Varying a minibinder against toxin RelE1

The target is toxin RelE1 from Pseudomonadota: MPRLIWSPAALWDVERLYRFLADKNPDAARRAAKSIREGMNILRDQPGAGRPVEDMEPEFREWFITFGDSGYVSLYRFDGETAVVLAVRHQREAGY

The starting binder is: MIKTKYIIVDIEKDENGEPVANIELNEEGKKLTLEELKVQLFQILMEADDPKADEGFDSYFKTMERVLKEKAQ

Backbone model:
């Protein structure tokens, strides 16, 4: 059964994304962080749902999480047993 | 109840039905800096495969907002 693990870098990304919204709308910031958690939890059942990443090894994938009119993109690694979330960014951010 | 090397977290509901996380630090946890403790708590909430974790998640961010405001003073 797949396990979902969050790297420290990915946790910092979620807090960064939270802080970006929190100045304007704390409730939206909390909903965004919750949506990222819930969106990534789908990978516990469907670890292959993400898209392969060009120029990376086959186990690296991106998973898109819709939030409002936009969304977040997560980079994770799945080795057949464990999905490790490596980074999270807003879809309009450049790279990792 | 969630129990790590540093922290025990137990999530209850207050008198208004709002989730409240009760957090206890063991001796190793008391040595953590505030930033280190924040990471440990956040990791617990993000990695939990437990429906009750969703209730603690909202409480976590409300608490973090309060702590961050106090720290900025």
């Amino acid at each position: 059964m797949p396990r979902l693990i969050w790297s420290p870098a990915a946790l910092w990304d979620v807090e960064r994304l939270y802080r970006f919204l929190a100045d304007k709308n704390p409730d939206a910031a909390r909903r965004a962080a919750k949506s990222i958690r819930e969106g990534m939890n789908i990978l516990r059942d469907q670890p292959g749902a993400g898209r392969p990443v060009e120029d990376m090894e086959p186990e690296f994938r991106e998973w898109f999480i819709t939030f409002g009119d936009s969304g977040y993109v997560s980079l994770y690694r799945f080795d057949g047993e464990t999905a490790v979330v490596l980074a999270v960014r807003h879809q309009r951010e450049a790279g990792y | 109840m969630i129990k790590t090397k540093y922290i025990i977290v137990d999530i209850e509901k207050d008198e208004n039905g709002e989730p409240v996380a009760n957090i206890e630090l063991n001796e190793e946890g008391k040595k953590l800096t505030l930033e280190e403790l924040k990471v440990q708590l956040f990791q617990i909430l993000m990695e939990a495969d437990d429906p009750k974790a969703d209730e603690g998640f909202d409480s976590y961010f409300k608490t973090m907002e309060r702590v961050l405001k106090e720290k900025a003073q």

All structures and binding outcomes here are computed predictions, and none has been measured.

Step 1. Does the binder mutation Ala53Leu weaken or strengthen binding? Result: predicted binding is much stronger. In the binder's third helix, Ala53 only grazes the target's Arg37, while leucine rests against it, probably using the hydrocarbon stretch of the arginine as a greasy surface. Elsewhere, binder Glu35 and Met46 gain contacts with target Trp12 and Ile36, respectively, and binder Gln43 loses a hydrogen bond. This variant becomes the template, the best design so far, on which subsequent mutations are made.

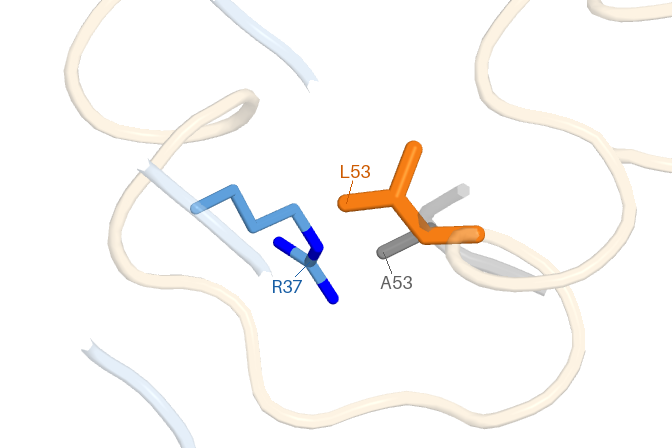
Ala53Leu beside target Arg37, with the old side chain in gray, the new one in orange and the target in blue. In every panel, a dashed line is a polar contact in that particular model; the text counts only contacts that most of the models share.

Step 2. How would you characterise the effect of Glu65Trp? Result: very unfavourable, with predicted binding far worse. In the third helix, Glu65 hydrogen-bonds to target Tyr18 and forms a salt bridge with target Arg30. Bulky, uncharged tryptophan is unlikely to fill both roles, although the variant cannot be placed on the target reliably enough to tell. The template keeps Glu65.

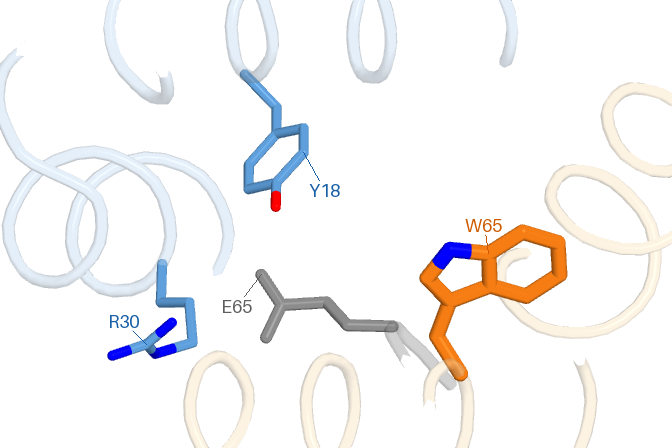
Glu65Trp laid onto the earlier design's pose, with target Tyr18 and Arg30.

Step 3. Is Met46Tyr harmful or helpful? Result: neither, apparently, as computed binding is about the same. Met46, in the second helix, nestles among the target's Trp6, Leu11, Val14, Ile36 and Arg37. Tyrosine keeps these neighbours and adds hydrogen bonds, including one to the backbone of target Ala33. The site seems to have room for the ring without rewarding it, and methionine stays.

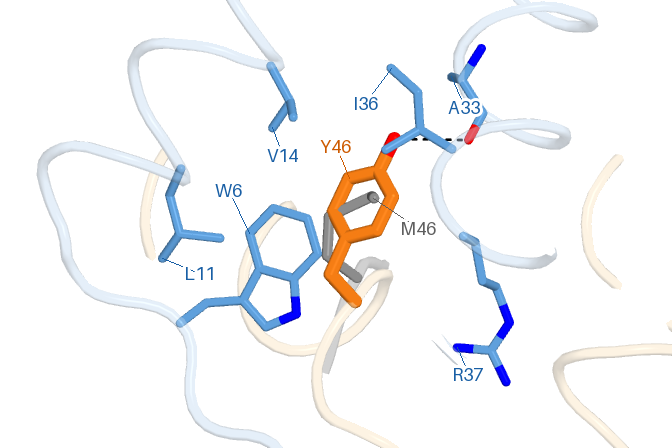
Met46Tyr among target Trp6, Leu11, Val14, Ala33, Ile36 and Arg37.

Step 4. How does Phe61Met compare with the template? Result: it is predicted to outperform it. This third-helix position still meets target Tyr18 and Arg30 but gives up target Ala33. Binder Phe42 and Met64 now also lie against that tyrosine, while binder Met46 loses its backbone hydrogen bond to target Trp6. A flexible methionine may let its neighbours settle more closely than the rigid ring does. Met61 joins the template.

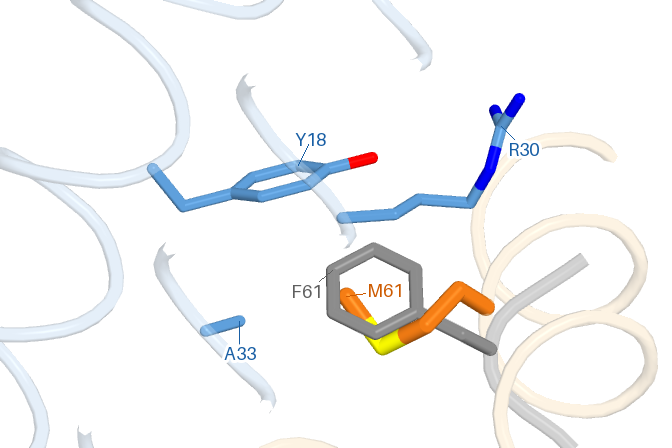
Phe61Met with target Tyr18, Arg30 and Ala33.

Step 5. Would the Gln43Ala variant bind better or less well than the template? Result: far less well, by prediction. Gln43 reaches from the second helix to the target's Leu11, and with alanine there is no dependable model of the complex. A lone methyl group is plausibly too short to cover the leucine. The mutation is dropped.

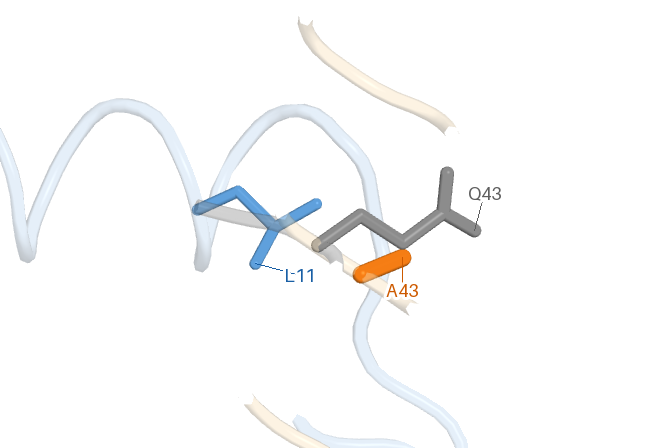
Gln43Ala near target Leu11.

Step 6. Do Phe57Leu and Leu68Ser together weaken or strengthen binding? Result: predicted binding is much weaker. The ring of binder Phe57 spans target Ala33, Lys34 and Arg37, and the smaller leucine misses Ala33. Binder Ser68 gains a hydrogen bond to target Arg19, which Leu68 hardly reaches, but the binder's second helix loses contacts with target Trp12 and Glu15. Losing the ring may be the cost, though either mutation could be responsible. Neither is kept.

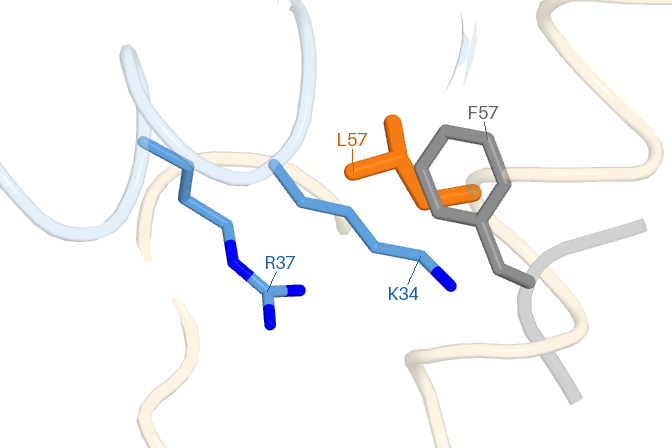
Phe57Leu with target Lys34 and Arg37, the old binder laid onto the new pose.

Step 7. What is the effect of pairing Ile44Lys with Ala48Ile? Result: unfavourable, as modelled binding suffers greatly. Ile44, in the second helix, just brushes target Arg37, and lysine finds no lasting partner. In the following loop, position 48 keeps its backbone hydrogen bond to the same arginine. These small changes do not explain so large a loss, and the template stands.

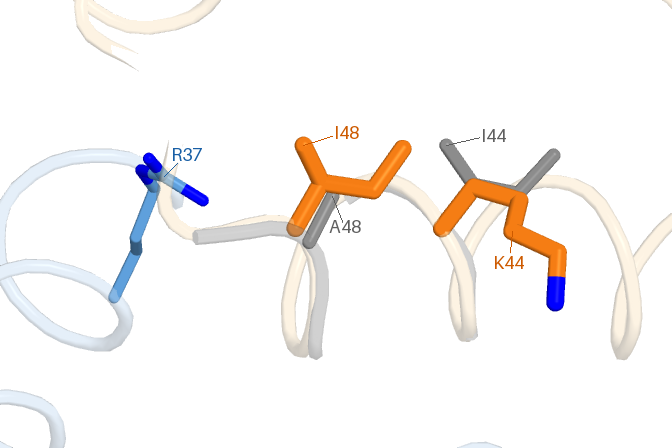
Ile44Lys and Ala48Ile near target Arg37.

Step 8. Does Gln43Glu help or harm? Result: neither, according to the prediction. Glutamate is nearly the same shape as glutamine and leans on target Leu11 just as glutamine does. Taken with the alanine variant, this suggests that reach matters more than charge at binder position 43. The template is unchanged.

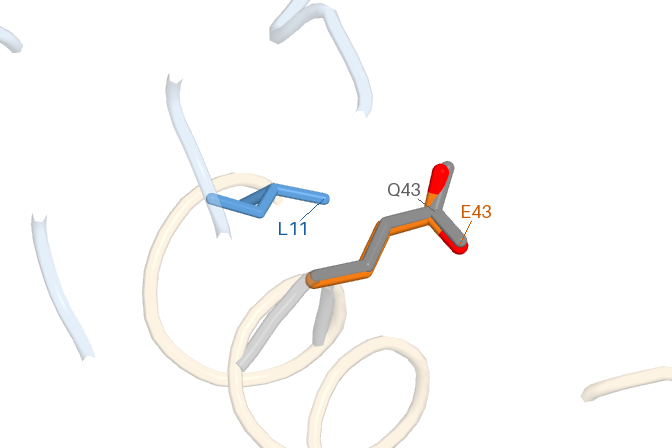
Gln43Glu beside target Leu11.

Step 9. How does a variant with Val39Leu and Gln43Arg measure up? Result: it is expected to outperform the template. In the second helix, Val39 touches only target Trp12, whereas the longer leucine also covers the target's hydrophobic Pro8 and Leu11. Binder Arg43 keeps the contact with that leucine and hydrogen-bonds to the backbone of target Trp6. A salt bridge forms between binder Asp58 and target Arg30, while one between binder Lys38 and target Glu15 disappears. Neither mutation can be credited alone, and both enter the template.

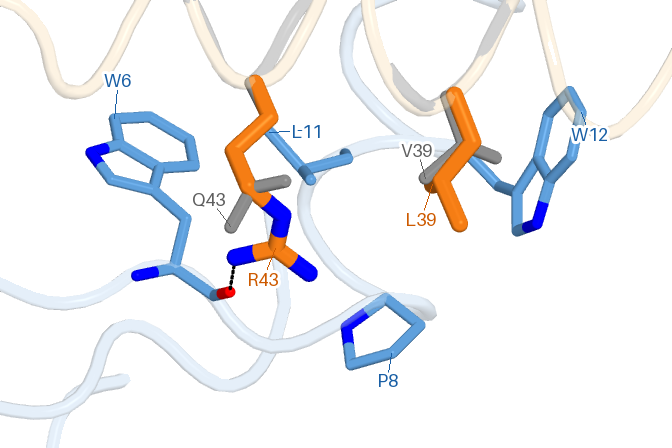
Val39Leu and Gln43Arg with target Trp6, Pro8, Leu11 and Trp12.

Step 10. Would Met46Trp make the template bind more tightly or less? Result: far less tightly, in the computed comparison. Binder Met46 sits against target Trp6, Leu11, Val14 and Arg37, and the variant yields no trustworthy bound arrangement. Since tyrosine is tolerated here, the likely problem is the size or shape of tryptophan's double ring. Methionine is retained.

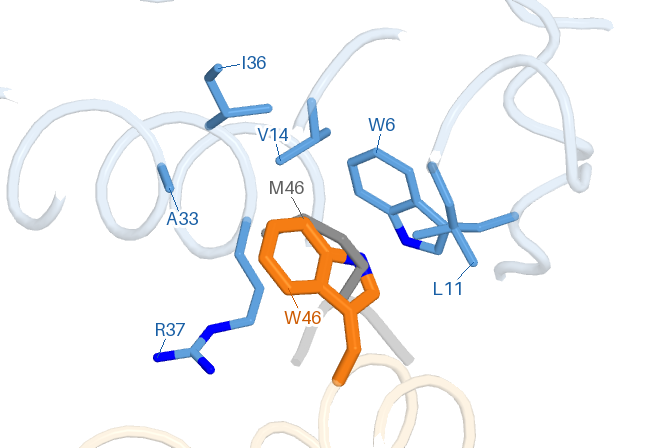
Met46Trp among target Trp6, Leu11, Val14, Ala33, Ile36 and Arg37.

Step 11. Does Asp49Gln make binding stronger or poorer? Result: much poorer, the prediction says. Asp49 lies in the loop between the second and third helices, against target Arg44. Glutamine is longer and neutral, and it leaves the binder's placement uncertain. A short acidic side chain may suit the nearby arginine or help shape the loop. Asp49 stays.

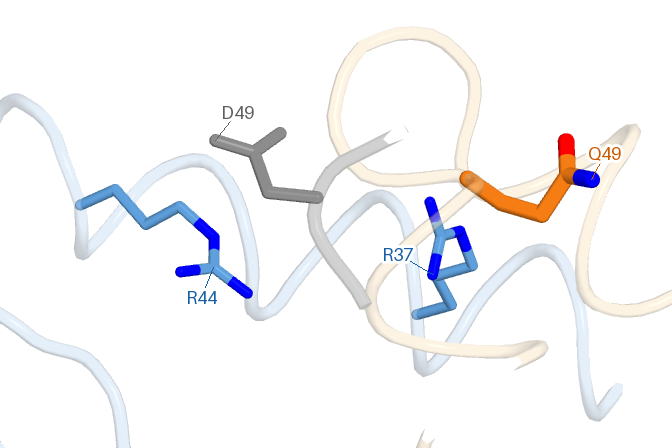
Asp49Gln laid onto the earlier design's pose, with target Arg37 and Arg44.

Step 12. How would you describe the effect of Phe42Tyr with Asp49Leu? Result: strongly unfavourable for predicted binding, with no reliable bound structure. From the second helix, Phe42 contacts target Val14, Glu15 and Tyr18, where tyrosine would need room for a polar hydroxyl. Leucine removes the acid beside target Arg44. The previous step makes the loss of aspartate a plausible cause, but the tyrosine's own effect is unknown. Both are discarded.

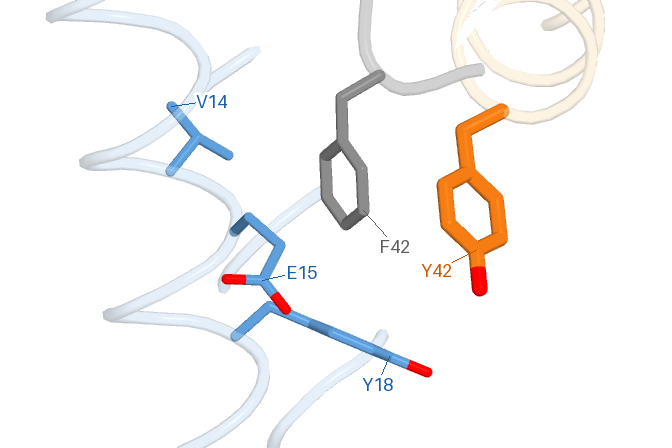
Phe42Tyr laid onto the earlier design's pose, with target Val14, Glu15 and Tyr18.

Step 13. Is Glu35Arg helpful or harmful? Result: apparently neither, with similar modelled binding. Both side chains lie against target Trp12 from the second helix, so the sign of the charge seems unimportant there. Binder Lys38 regains its salt bridge with target Glu15, to no clear benefit. The template keeps Glu35.

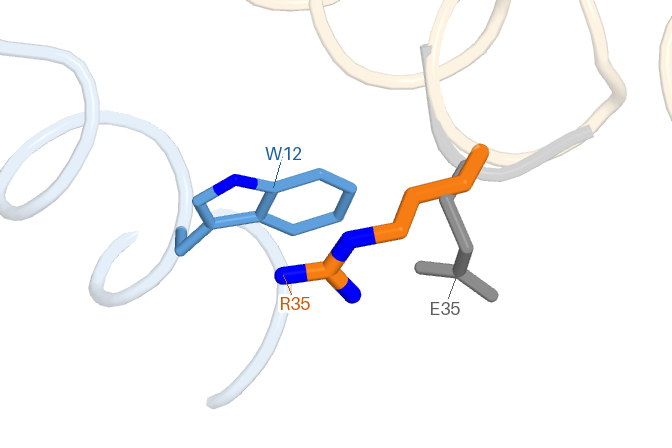
Glu35Arg beside target Trp12.

Step 14. How does Thr63Ala fare against the template? Result: it is predicted to match it. Neither threonine nor alanine makes a persistent target contact from this third-helix position, which probably explains the indifference. Neighbouring binder Lys62 stops resting on target Arg30 without evident cost. The mutation is not carried forward.

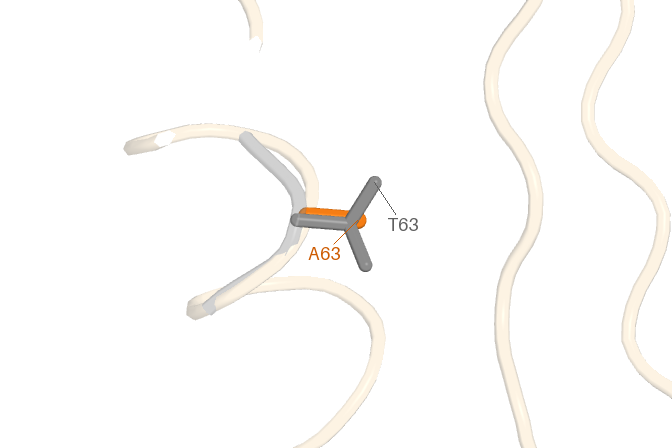
Thr63Ala, with no target residue close enough to be drawn.

Step 15. Would a variant with Glu35Asp and Glu47Asp bind better or less well? Result: about as well, by computation. Both mutations shorten an acid in the second helix. Asp35 still reaches target Trp12. Asp47 loses the glutamate's packing and hydrogen bond with target Trp6 but keeps its own backbone bond to target Arg44. The lost contacts appear dispensable, at least in this pair. The template remains as it is.

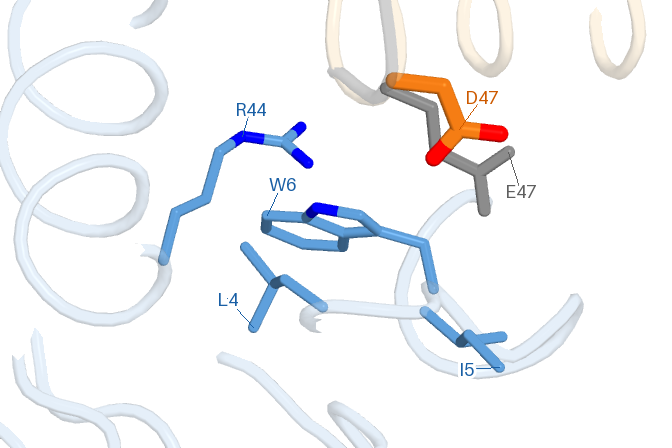
Glu47Asp with target Leu4, Ile5, Trp6 and Arg44.

Step 16. Do Glu35Phe and Lys62Trp together strengthen or weaken binding? Result: they are predicted to weaken it sharply. Binder Glu35 touches target Trp12, and binder Lys62 lies against target Arg30 despite their shared positive charge. Neither aromatic replacement holds a steady contact. Position 35 reaches the tryptophan as glutamate, aspartate or arginine, so losing that contact may matter, but the two mutations cannot be separated. Neither is adopted.

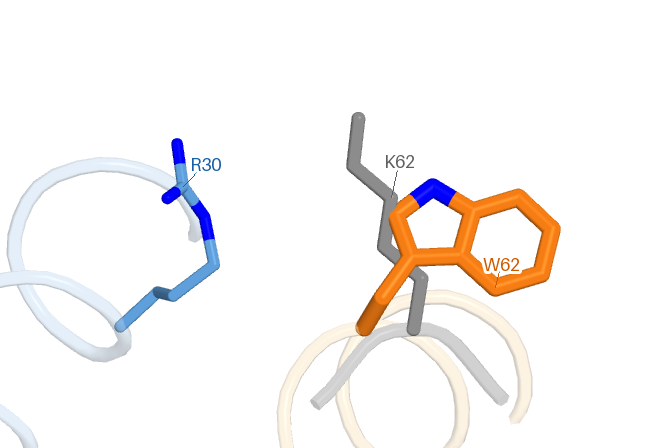
Lys62Trp near target Arg30.

Step 17. What effect does Lys62Asp have? Result: a neutral one, with expected binding essentially unaltered. Aspartate replaces the like-charge pairing with a salt bridge to target Arg30. However, binder Asp58 loses its own bridge to that arginine, so the third helix may simply trade one partner for another. Lys62 stays.

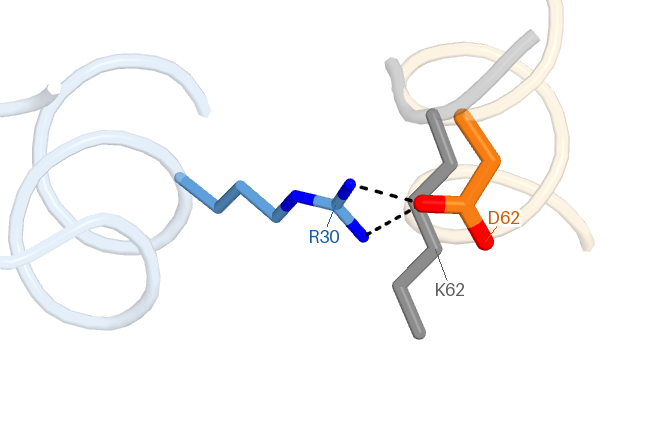
Lys62Asp beside target Arg30.

Step 18. Does Ala48Pro harm or help? Result: neither, as far as the prediction shows. This loop residue hydrogen-bonds to target Arg37 through its backbone, and proline, which still offers a carbonyl oxygen, preserves the bond. Elsewhere, binder Glu65 switches its salt bridge from target Arg19 to target Arg30, which loses binder Asp58 as a partner. The template keeps alanine.

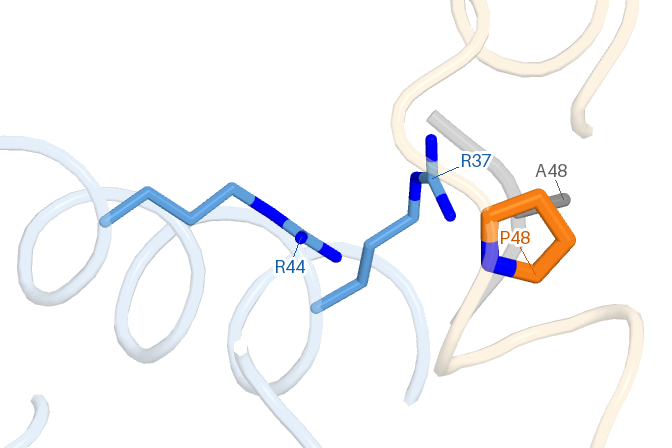
Ala48Pro with target Arg37 and Arg44.

Step 19. How does Glu35Asp alone compare with the template? Result: it roughly matches it in computed binding. The shorter acid still lies against target Trp12, as in step 15, suggesting that this contact does not need glutamate's full length. The template is unchanged.

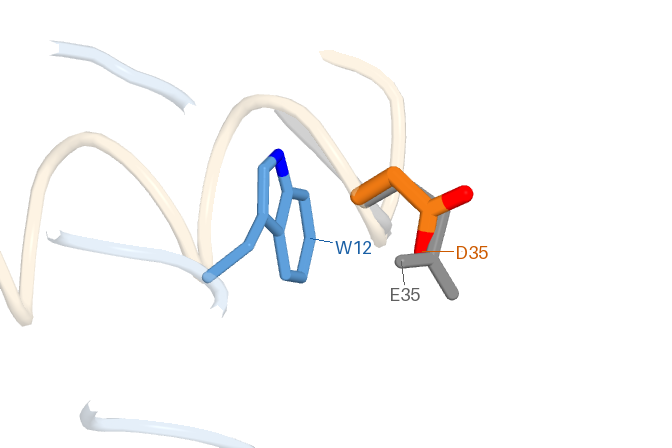
Glu35Asp beside target Trp12.

The best design overall is the template from step 9, which carries Val39Leu, Gln43Arg, Ala53Leu and Phe61Met and is predicted to bind far better than the starting binder.

Its sequence is: MIKTKYIIVDIEKDENGEPVANIELNEEGKKLTLEELKLQLFRILMEADDPKLDEGFDSYMKTMERVLKEKAQ

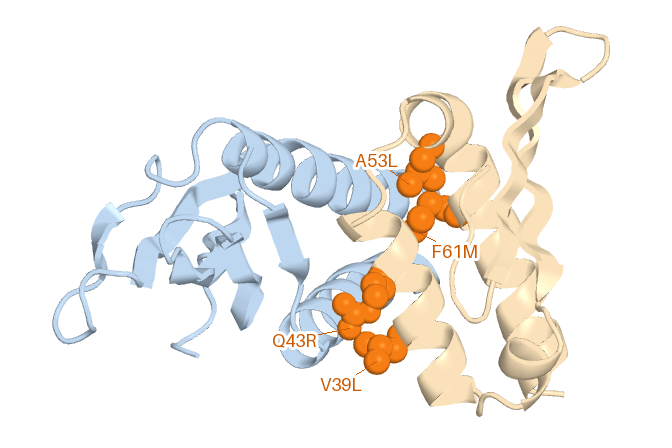
The whole final complex, with the target in pale blue, the binder in pale orange and the side chains that differ from the start as orange spheres.

So what does RelE1 want from a binder? Along the binder's second helix, the predictions favour hydrophobic cover for the target's Trp6, Pro8, Leu11, Trp12 and Val14, supplied by Leu39, Phe42 and Met46. Position 46 accepts methionine or tyrosine. Position 43 seems to need a side chain long enough to reach target Leu11, whatever its charge, and the best combination tried is Arg43 with Leu39.

Along the third helix, they favour Leu53 against target Arg37 and a flexible Met61 against target Tyr18 and Arg30. The best design also keeps Phe57 spread across the target's helix, and uses the acids Asp54, Asp58 and Glu65 to meet target Arg37, Arg30 and Arg19, respectively. The connecting loop offers a backbone hydrogen bond from alanine or proline at 48, and Asp49 beside target Arg44.

The predictions argue against tryptophan at binder positions 46 or 65, alanine at 43 and glutamine at 49. They also disfavour four pairs whose members are not tested singly: Phe57Leu with Leu68Ser, Ile44Lys with Ala48Ile, Phe42Tyr with Asp49Leu, and Glu35Phe with Lys62Trp. Binder positions 35 and 62 accept either charge, and a new salt bridge or hydrogen bond does not by itself ensure stronger predicted binding.